Substitutions in a minibinder directed at a bacterial cupin

The target was a bacterial Cupin 2 conserved barrel domain protein, a member of a family known for its compact barrel of beta strands. The site was a patch of strands and loops offering small hydrophobic side chains, histidines, a few charged residues and backbone groups available for hydrogen bonding.

Target sequence: MTRTTETGAFVRSAETAWQQMAPGVQRQILGYGPDLMMVRVEFEAGAIGAVHHHPHRQVTYVAAGAFEVTVGDESETLGAGDCFFARADVPHGVRALEAGTLVDVFTPARADFLA

Starting sequence of the 67-residue helical minibinder: GKLTEEEKKDIVRYYKIYKKQGLSDKEIKKYFEQAAAMNYGMPAENAEYFLKNFEEFLKYIKELLAR

Computed backbone of the complex, before any changes:
């Protein structure tokens, strides 16, 4: 399976595939180029995004719902409109306190998602 | 195989986070399996070694945290 190194100027969510990432967690890769990538992730209530780390810097916007978010050794509850920032190689994970939506932005792009 | 010192620190830190969230050890193993499929800081062979020896690492983690 081959993917391009970047999307066009407009990416329509309805035309973009969903991937099951874990129980209650689905991901949709949206717009990207080599330096930047946006990903939408939908969580069922109680679903967990496993704690992990990566060299990519990440900002994550809470588009809907509420999440218990861990970044490094700190944890906060974030709701719609809030954001977290994971610096390079800082472990982070989330637990959906209710059904919700996260929008992740990475720099550089998560090329491993396109492989 | 084995884990590096940094990888050992990571699994302890992740375990603590999951326990705070109220997860059982069985659920925690599943999340380590999920992370290994997506993890970028641990080579696949190290992740496989960790998961194959999860019960021994769990004992190590629990002994360390009891201090």
């Amino acid at each position: 399976m081959t993917r391009t190194t970047e999307t066009g100027a407009f990416v329509r969510s309805a035309e973009t595939a969903w991937q099951q990432m874990a129980p209650g967690v689905q991901r949709q890769i949206l717009g990207y180029g080599p330096d930047l990538m946006m990903v939408r992730v939908e969580f069922e209530a109680g679903a967990i995004g496993a704690v992990h780390h990566h060299p990519h810097r990440q900002v994550t916007y809470v588009a809907a719902g509420a999440f218990e978010v861990t970044v490094g050794d700190e944890s906060e509850t974030l709701g719609a409109g809030d954001c977290f920032f994971a610096r390079a190689d800082v472990p982070h994970g989330v637990r959906a306190l209710e059904a919700g939506t996260l929008v992740d932005v990475f720099t550089p792009a998560r090329a491993d998602f396109l492989a | 195989g084995k884990l590096t010192e940094e990888e050992k620190k990571d699994i302890v830190r992740y375990y603590k986070i999951y326990k705070k969230q109220g997860l059982s050890d069985k659920e925690i193993k599943k999340y380590f399996e999920q992370a290994a499929a997506m993890n970028y800081g641990m080579p696949a062979e190290n992740a496989e070694y960790f998961l194959k020896n999860f019960e021994e690492f769990l004992k190590y983690i629990k002994e360390l945290l009891a201090r």

All structures and effects on binding described here were predicted by a model, not measured in a laboratory.

In the starting model, the binder's first helix laid Y14, I17 and Y18 against target V51, with hydrogen bonds from Y14 to target H53 and from Y18 to the V51 backbone. Its second helix brought Y31 and Q34 to target A50, and its loop residue Y40 rested on target H54, P55 and D112. Each variant was made from the parent sequence, meaning the best design up to that point, and every substitution was in the binder.

The first variant combined Y31F and Q34L, and it scored below the parent sequence. Binder Y31 had packed against target I48 and A50, and binder Q34 against target A22 and A50, but the variant could not be placed with confidence. Both substitutions removed polar groups, and either might have been responsible.

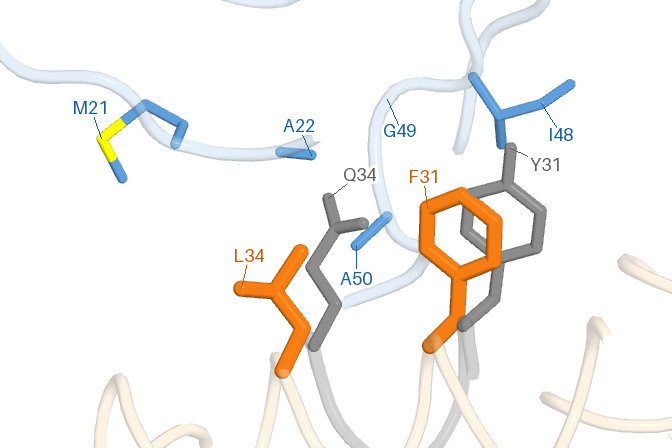
Binder substitutions Q34L and Y31F near target A22, I48 and A50, with old side chains in gray, new ones in orange and target residues in blue. Here and below, any dashes link polar atoms that lie close in one sampled model; the description keeps to bonds found in a majority of the models.

A variant with R13E, Q21L, Q34F and Y40N scored about level with the parent sequence. The binder shifted, and its L21 reached target E68, G93, V94 and R95, adding a backbone hydrogen bond to R95, which the glutamine had only packed against. Binder F34 moved to target P23, while E13 and N40 lost the contacts of their predecessors. Gains and losses may have cancelled, and the substitutions were not kept.

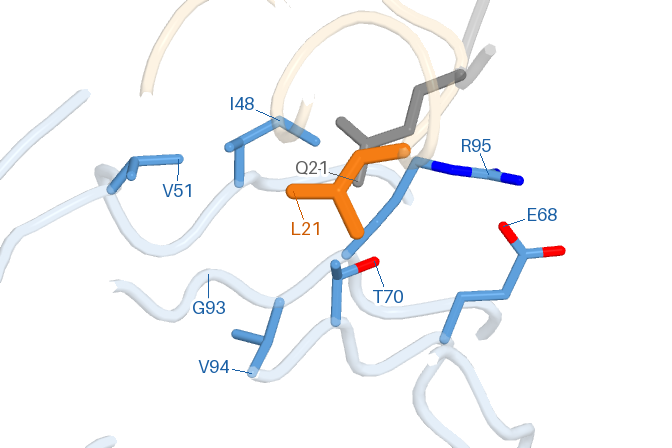
Binder substitution Q21L beside target E68, G93, V94 and R95.

Q34N alone scored far above the parent sequence and was carried forward. The glutamine had simply packed on target A22 and A50, whereas the asparagine, shorter by one methylene, packed on target I48 and A50 and hydrogen bonded to the backbone of both. An amide can both donate and accept hydrogen bonds, and the shorter reach probably put it where the backbone could use it. The binder also settled differently: its D10 gained a hydrogen bond to target H53, its Y14 traded packing on target P91 for H53, its I17 traded target T70 for P91, and its L23 left target I48.

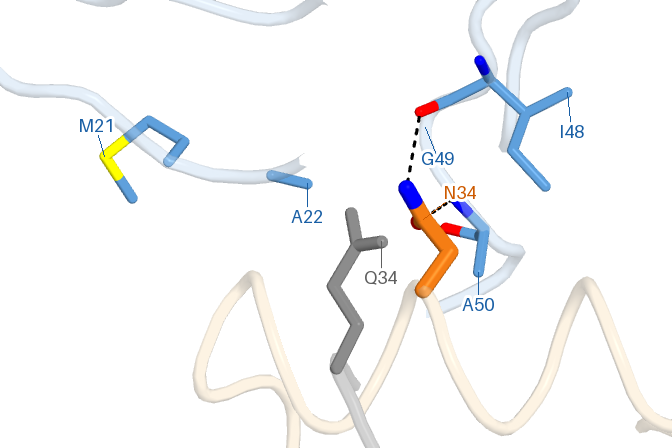
Binder substitution Q34N beside target A22, I48, G49 and A50.

Pairing K20N with Y40F gave a variant that scored below the new parent sequence. Binder K20 had formed a salt bridge with target D73, and the short, neutral asparagine made no lasting contact. Binder F40 packed on target A50 and H52, just as the tyrosine now did. The lost salt bridge was therefore the likelier cause, although the substitutions were not tested separately.

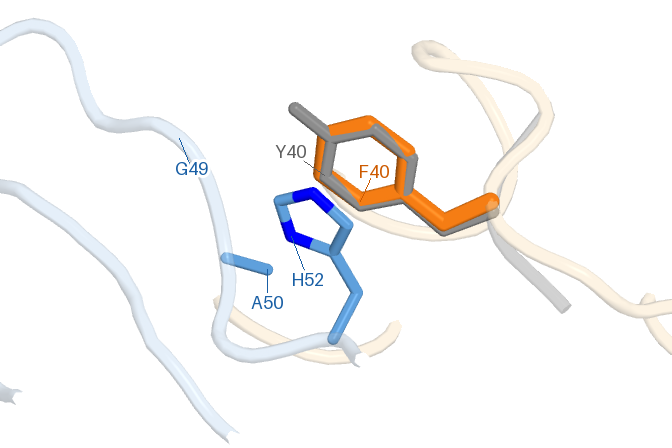
Binder substitution Y40F beside target G49, A50 and H52.

With M38L and Y40I, the design scored far below the parent sequence. Binder M38 had lain against target M21, A22 and V25, and binder Y40 against target A50 and H52, but no reliable arrangement emerged for the variant. Both replacements were hydrophobic, which suggested that shape mattered at one or both positions, since branched side chains fill space differently from a flexible methionine or a flat ring.

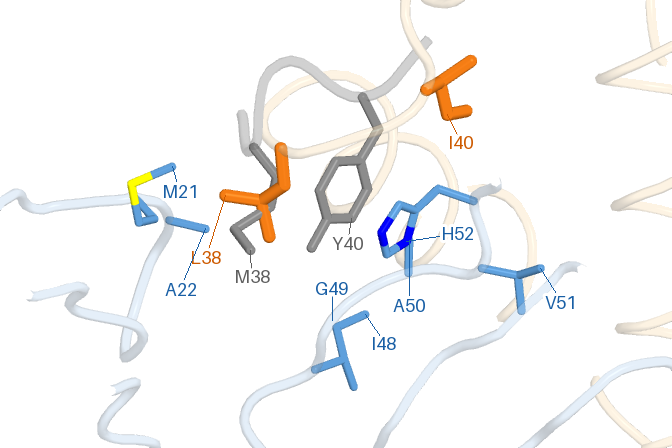
Binder substitutions Y40I and M38L, overlaid on the parent pose, near target M21, A22, A50 and H52.

The single substitution D10E scored far below the parent sequence. The aspartate had hydrogen bonded to target H53, and with glutamate the binder's position became uncertain. Because the charge was unchanged, the extra methylene probably carried the carboxylate out of line with the histidine.

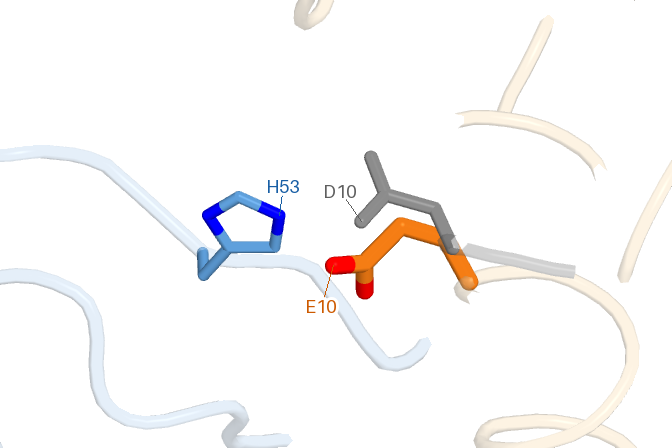
Binder substitution D10E beside target H53.

A variant carrying D10E, I17V, Y18L and N34D also scored far below the parent sequence. Binder D10, Y18 and N34 had supplied hydrogen bonds, and binder I17 had packed on target V51 and P91. The model could no longer settle on a complex. D10E had been damaging alone, so the result said little about the other substitutions.

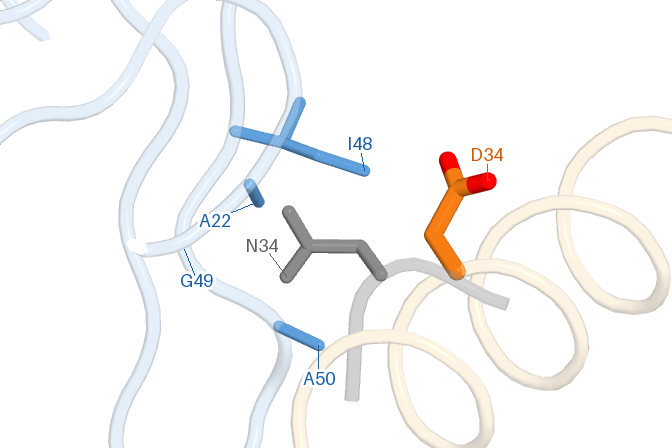
Binder substitution N34D, overlaid on the parent pose, near target I48, G49 and A50.

Together, Y14F, K20R, Q21H and N34H scored far below the parent sequence. Binder Y14 had packed along target V51, H52 and H53, binder K20 had paired with target D73, and binder Q21 had hydrogen bonded to target T70. Histidine may have been unable to reproduce the bonds from binder N34 to the target backbone, but the variant had no dependable placement and no one substitution could be blamed.

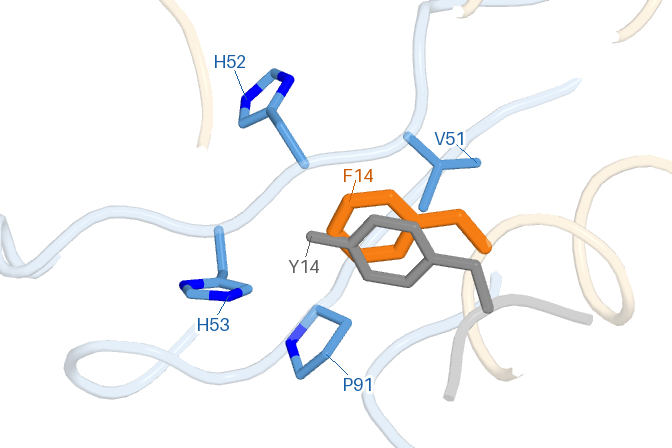
Binder substitution Y14F beside target V51, H52, H53 and P91.

Y31F with N34R likewise scored far below the parent sequence. Binder Y31 had rested on target I48, next to the backbone held by binder N34, and the variant found no convincing fit. A long, charged arginine seemed a poor replacement for a compact amide, though loss of the tyrosine hydroxyl may also have contributed.

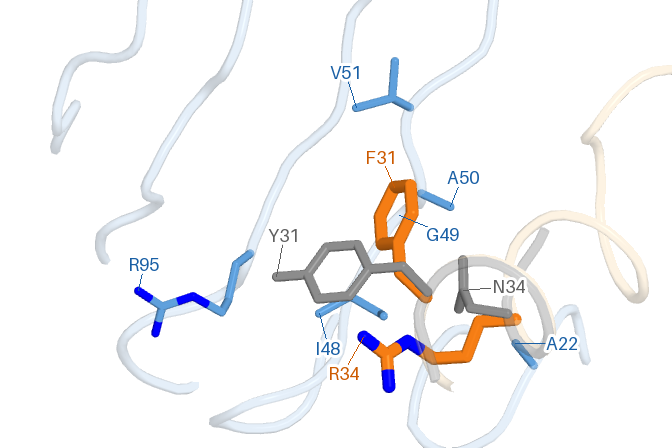
Binder substitutions N34R and Y31F, overlaid on the parent pose, near target I48, G49 and A50.

The next variant, with Y14F, K20R, K30R and M38F, scored far below the parent sequence. Binder K30 had only grazed target I48, whereas binder Y14, K20 and M38 all had steady partners. A rigid ring may have fitted poorly where methionine met target M21, A22 and V25, but the predicted complex was too uncertain to show a cause.

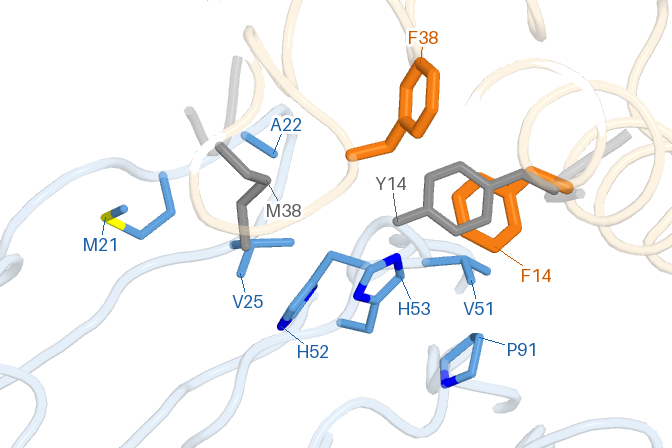
Binder substitutions Y14F and M38F near target M21, A22, V25, V51 and H52.

On its own, Y40Q scored far below the parent sequence. The tyrosine had packed on target A50 and H52, and glutamine left the binder without a well-defined position. Phenylalanine had preserved that packing, so the aromatic ring appeared to matter. Y40N had been tolerated among other substitutions, but that was before Q34N moved the ring onto this patch.

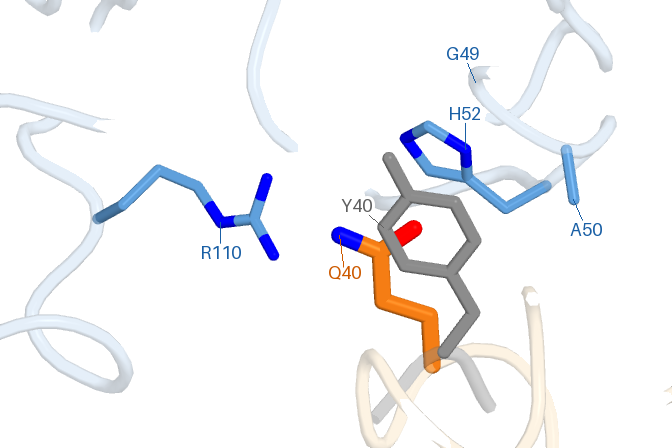
Binder substitution Y40Q near target G49, A50, H52 and R110.

A37E and G41D together scored above the parent sequence, and both were kept. Binder E37 retained the alanine's contact with target A22 and extended to P23. Where glycine had made no steady contact, binder D41 packed on target H52 and hydrogen bonded to the H53 backbone. Elsewhere, binder Q21 gained a hydrogen bond to target S75, and binder Y14 stopped packing on target H53. Neither acid formed a salt bridge, so the benefit more plausibly came from added packing and hydrogen bonding, with each substitution's share unknown.

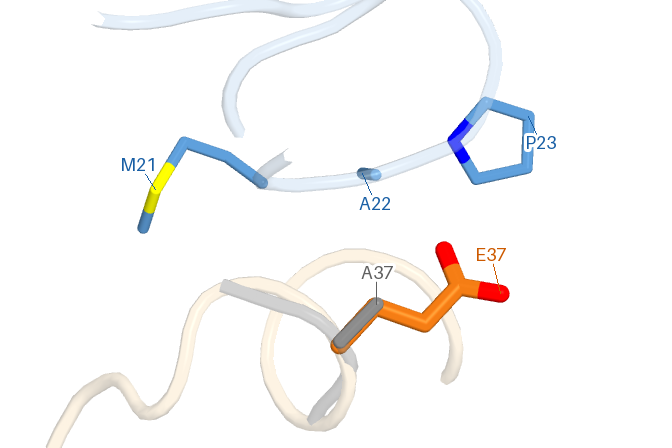
Binder substitution A37E beside target M21, A22 and P23.

The combination of R13E, Q21K, A35L and E56K scored above that parent sequence and replaced it. Binder K21 kept the glutamine's hydrogen bond to target T70, lost the one to S75 and formed a salt bridge with target E68. Binder L35 packed on target A50, which alanine had only brushed, while binder Y31 lost contact with A50. Binder E13 gave up the arginine's hydrogen bond to target H53 and most of its contact with P91, and binder position 56 made no steady contact before or after. The salt bridge and leucine packing were plausible sources of the gain, but neither was isolated.

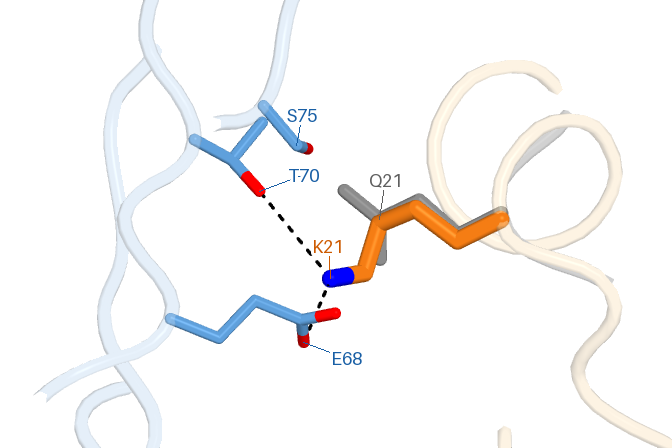
Binder substitution Q21K beside target E68, T70 and S75.

When D10V was introduced, the variant scored far below the parent sequence. Valine had no side-chain group to replace the hydrogen bond to target H53, and the binder was not reliably placed. Taken with D10E, this suggested that the position needed both the polarity and the short reach of aspartate.

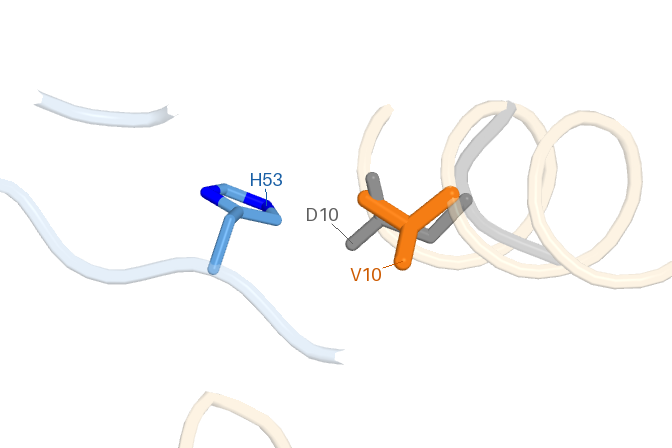
Binder substitution D10V, overlaid on the parent pose, beside target H53.

Y14L and I17Q produced a variant that scored far below the parent sequence. Binder Y14 had covered target V51 and H52, and binder I17 had packed on target V51, D73 and P91. No clear binding mode remained, perhaps because removing a ring and introducing a polar amide spoiled the hydrophobic cover over V51.

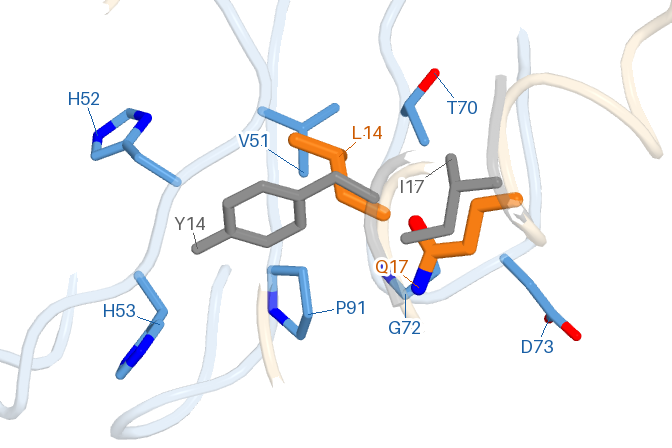
Binder substitutions I17Q and Y14L, overlaid on the parent pose, near target V51, H52, D73 and P91.

E13Y by itself scored far below the parent sequence. The glutamate had scarcely reached target P91, yet with tyrosine the model lost confidence in the complex. The contacts did not explain this, particularly as a long arginine had fitted there earlier.

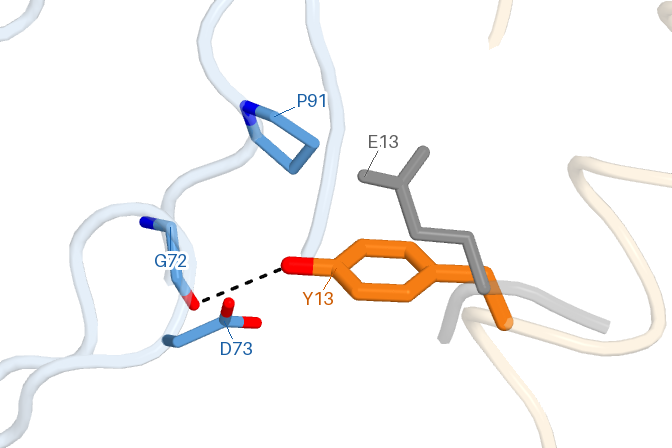
Binder substitution E13Y near target G72, D73 and P91.

A variant with only Y31I scored far below the parent sequence. The tyrosine had packed against target I48, and the variant had no trustworthy pose. Isoleucine is shorter and branches close to the backbone, so it may have failed to span the gap.

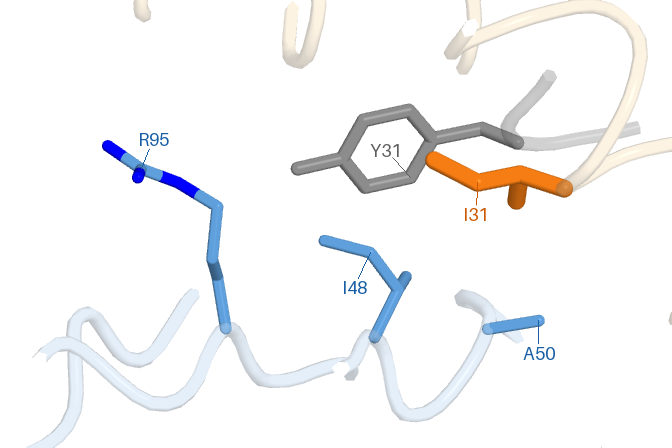
Binder substitution Y31I near target I48, A50 and R95.

Combining D10E, Y18F, N34F and Y40N gave a design that scored far below the parent sequence. The phenylalanines removed the groups that had hydrogen bonded to the target backbone at V51, I48 and A50, and Y40N removed the ring lying on target H52. The model found no secure arrangement, and with D10E also present the effects could not be separated.

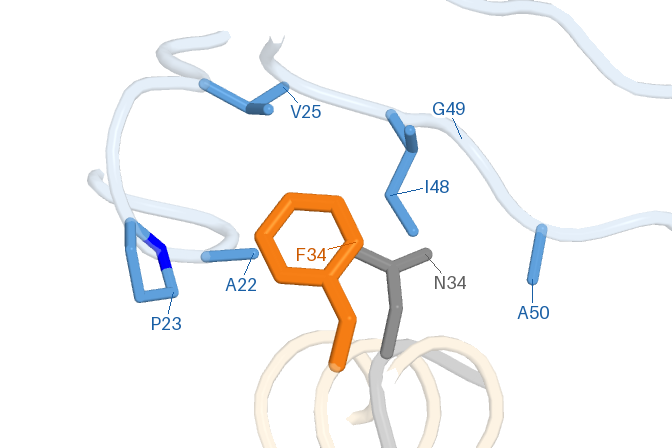
Binder substitution N34F, overlaid on the parent pose, near target A22, I48, G49 and A50.

The best design overall carried R13E, Q21K, Q34N, A35L, A37E, G41D and E56K. It scored far above the starting design, and its interface was predicted with confidence.

Final sequence: GKLTEEEKKDIVEYYKIYKKKGLSDKEIKKYFENLAEMNYDMPAENAEYFLKNFEKFLKYIKELLAR

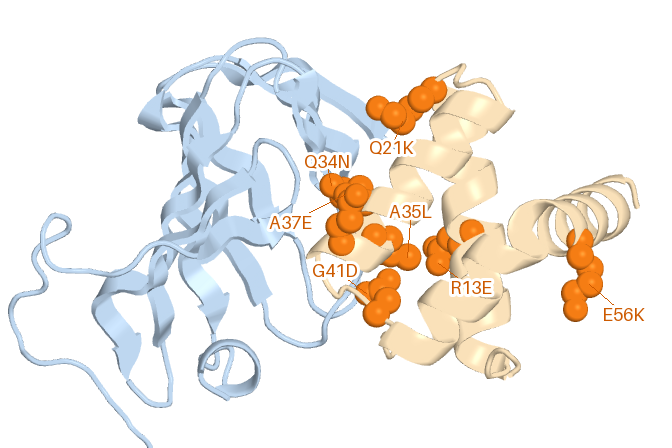
The whole final complex, with the target in pale blue, the binder in pale orange and side chains that differ from the start as orange spheres.

For this target, the predictions favored a binder that hydrogen bonded along the stretch from target I48 to H53 while covering its side chains. The clearest preferences were for short polar residues: asparagine at binder position 34 for the target I48 and A50 backbone, and aspartate at binder position 10 for target H53. Single substitutions also supported tyrosines at binder positions 31 and 40, against target I48 and H52 respectively.

Other preferences rested on contacts and grouped substitutions, so they were less certain. Binder Y14, I17 and Y18 surrounded target V51, with Y18 bonding to its backbone, while binder L35 covered target A50 and binder E37 and M38 covered the patch around target A22. Binder D41 bonded to the target H53 backbone, and binder K20 and K21 complemented target D73 and E68. The predictions argued against lengthening binder D10 or N34, making position 10 hydrophobic, removing the rings at 31 or 40, or putting tyrosine at 13. At the short polar positions, even one extra methylene was enough to make a design score far lower.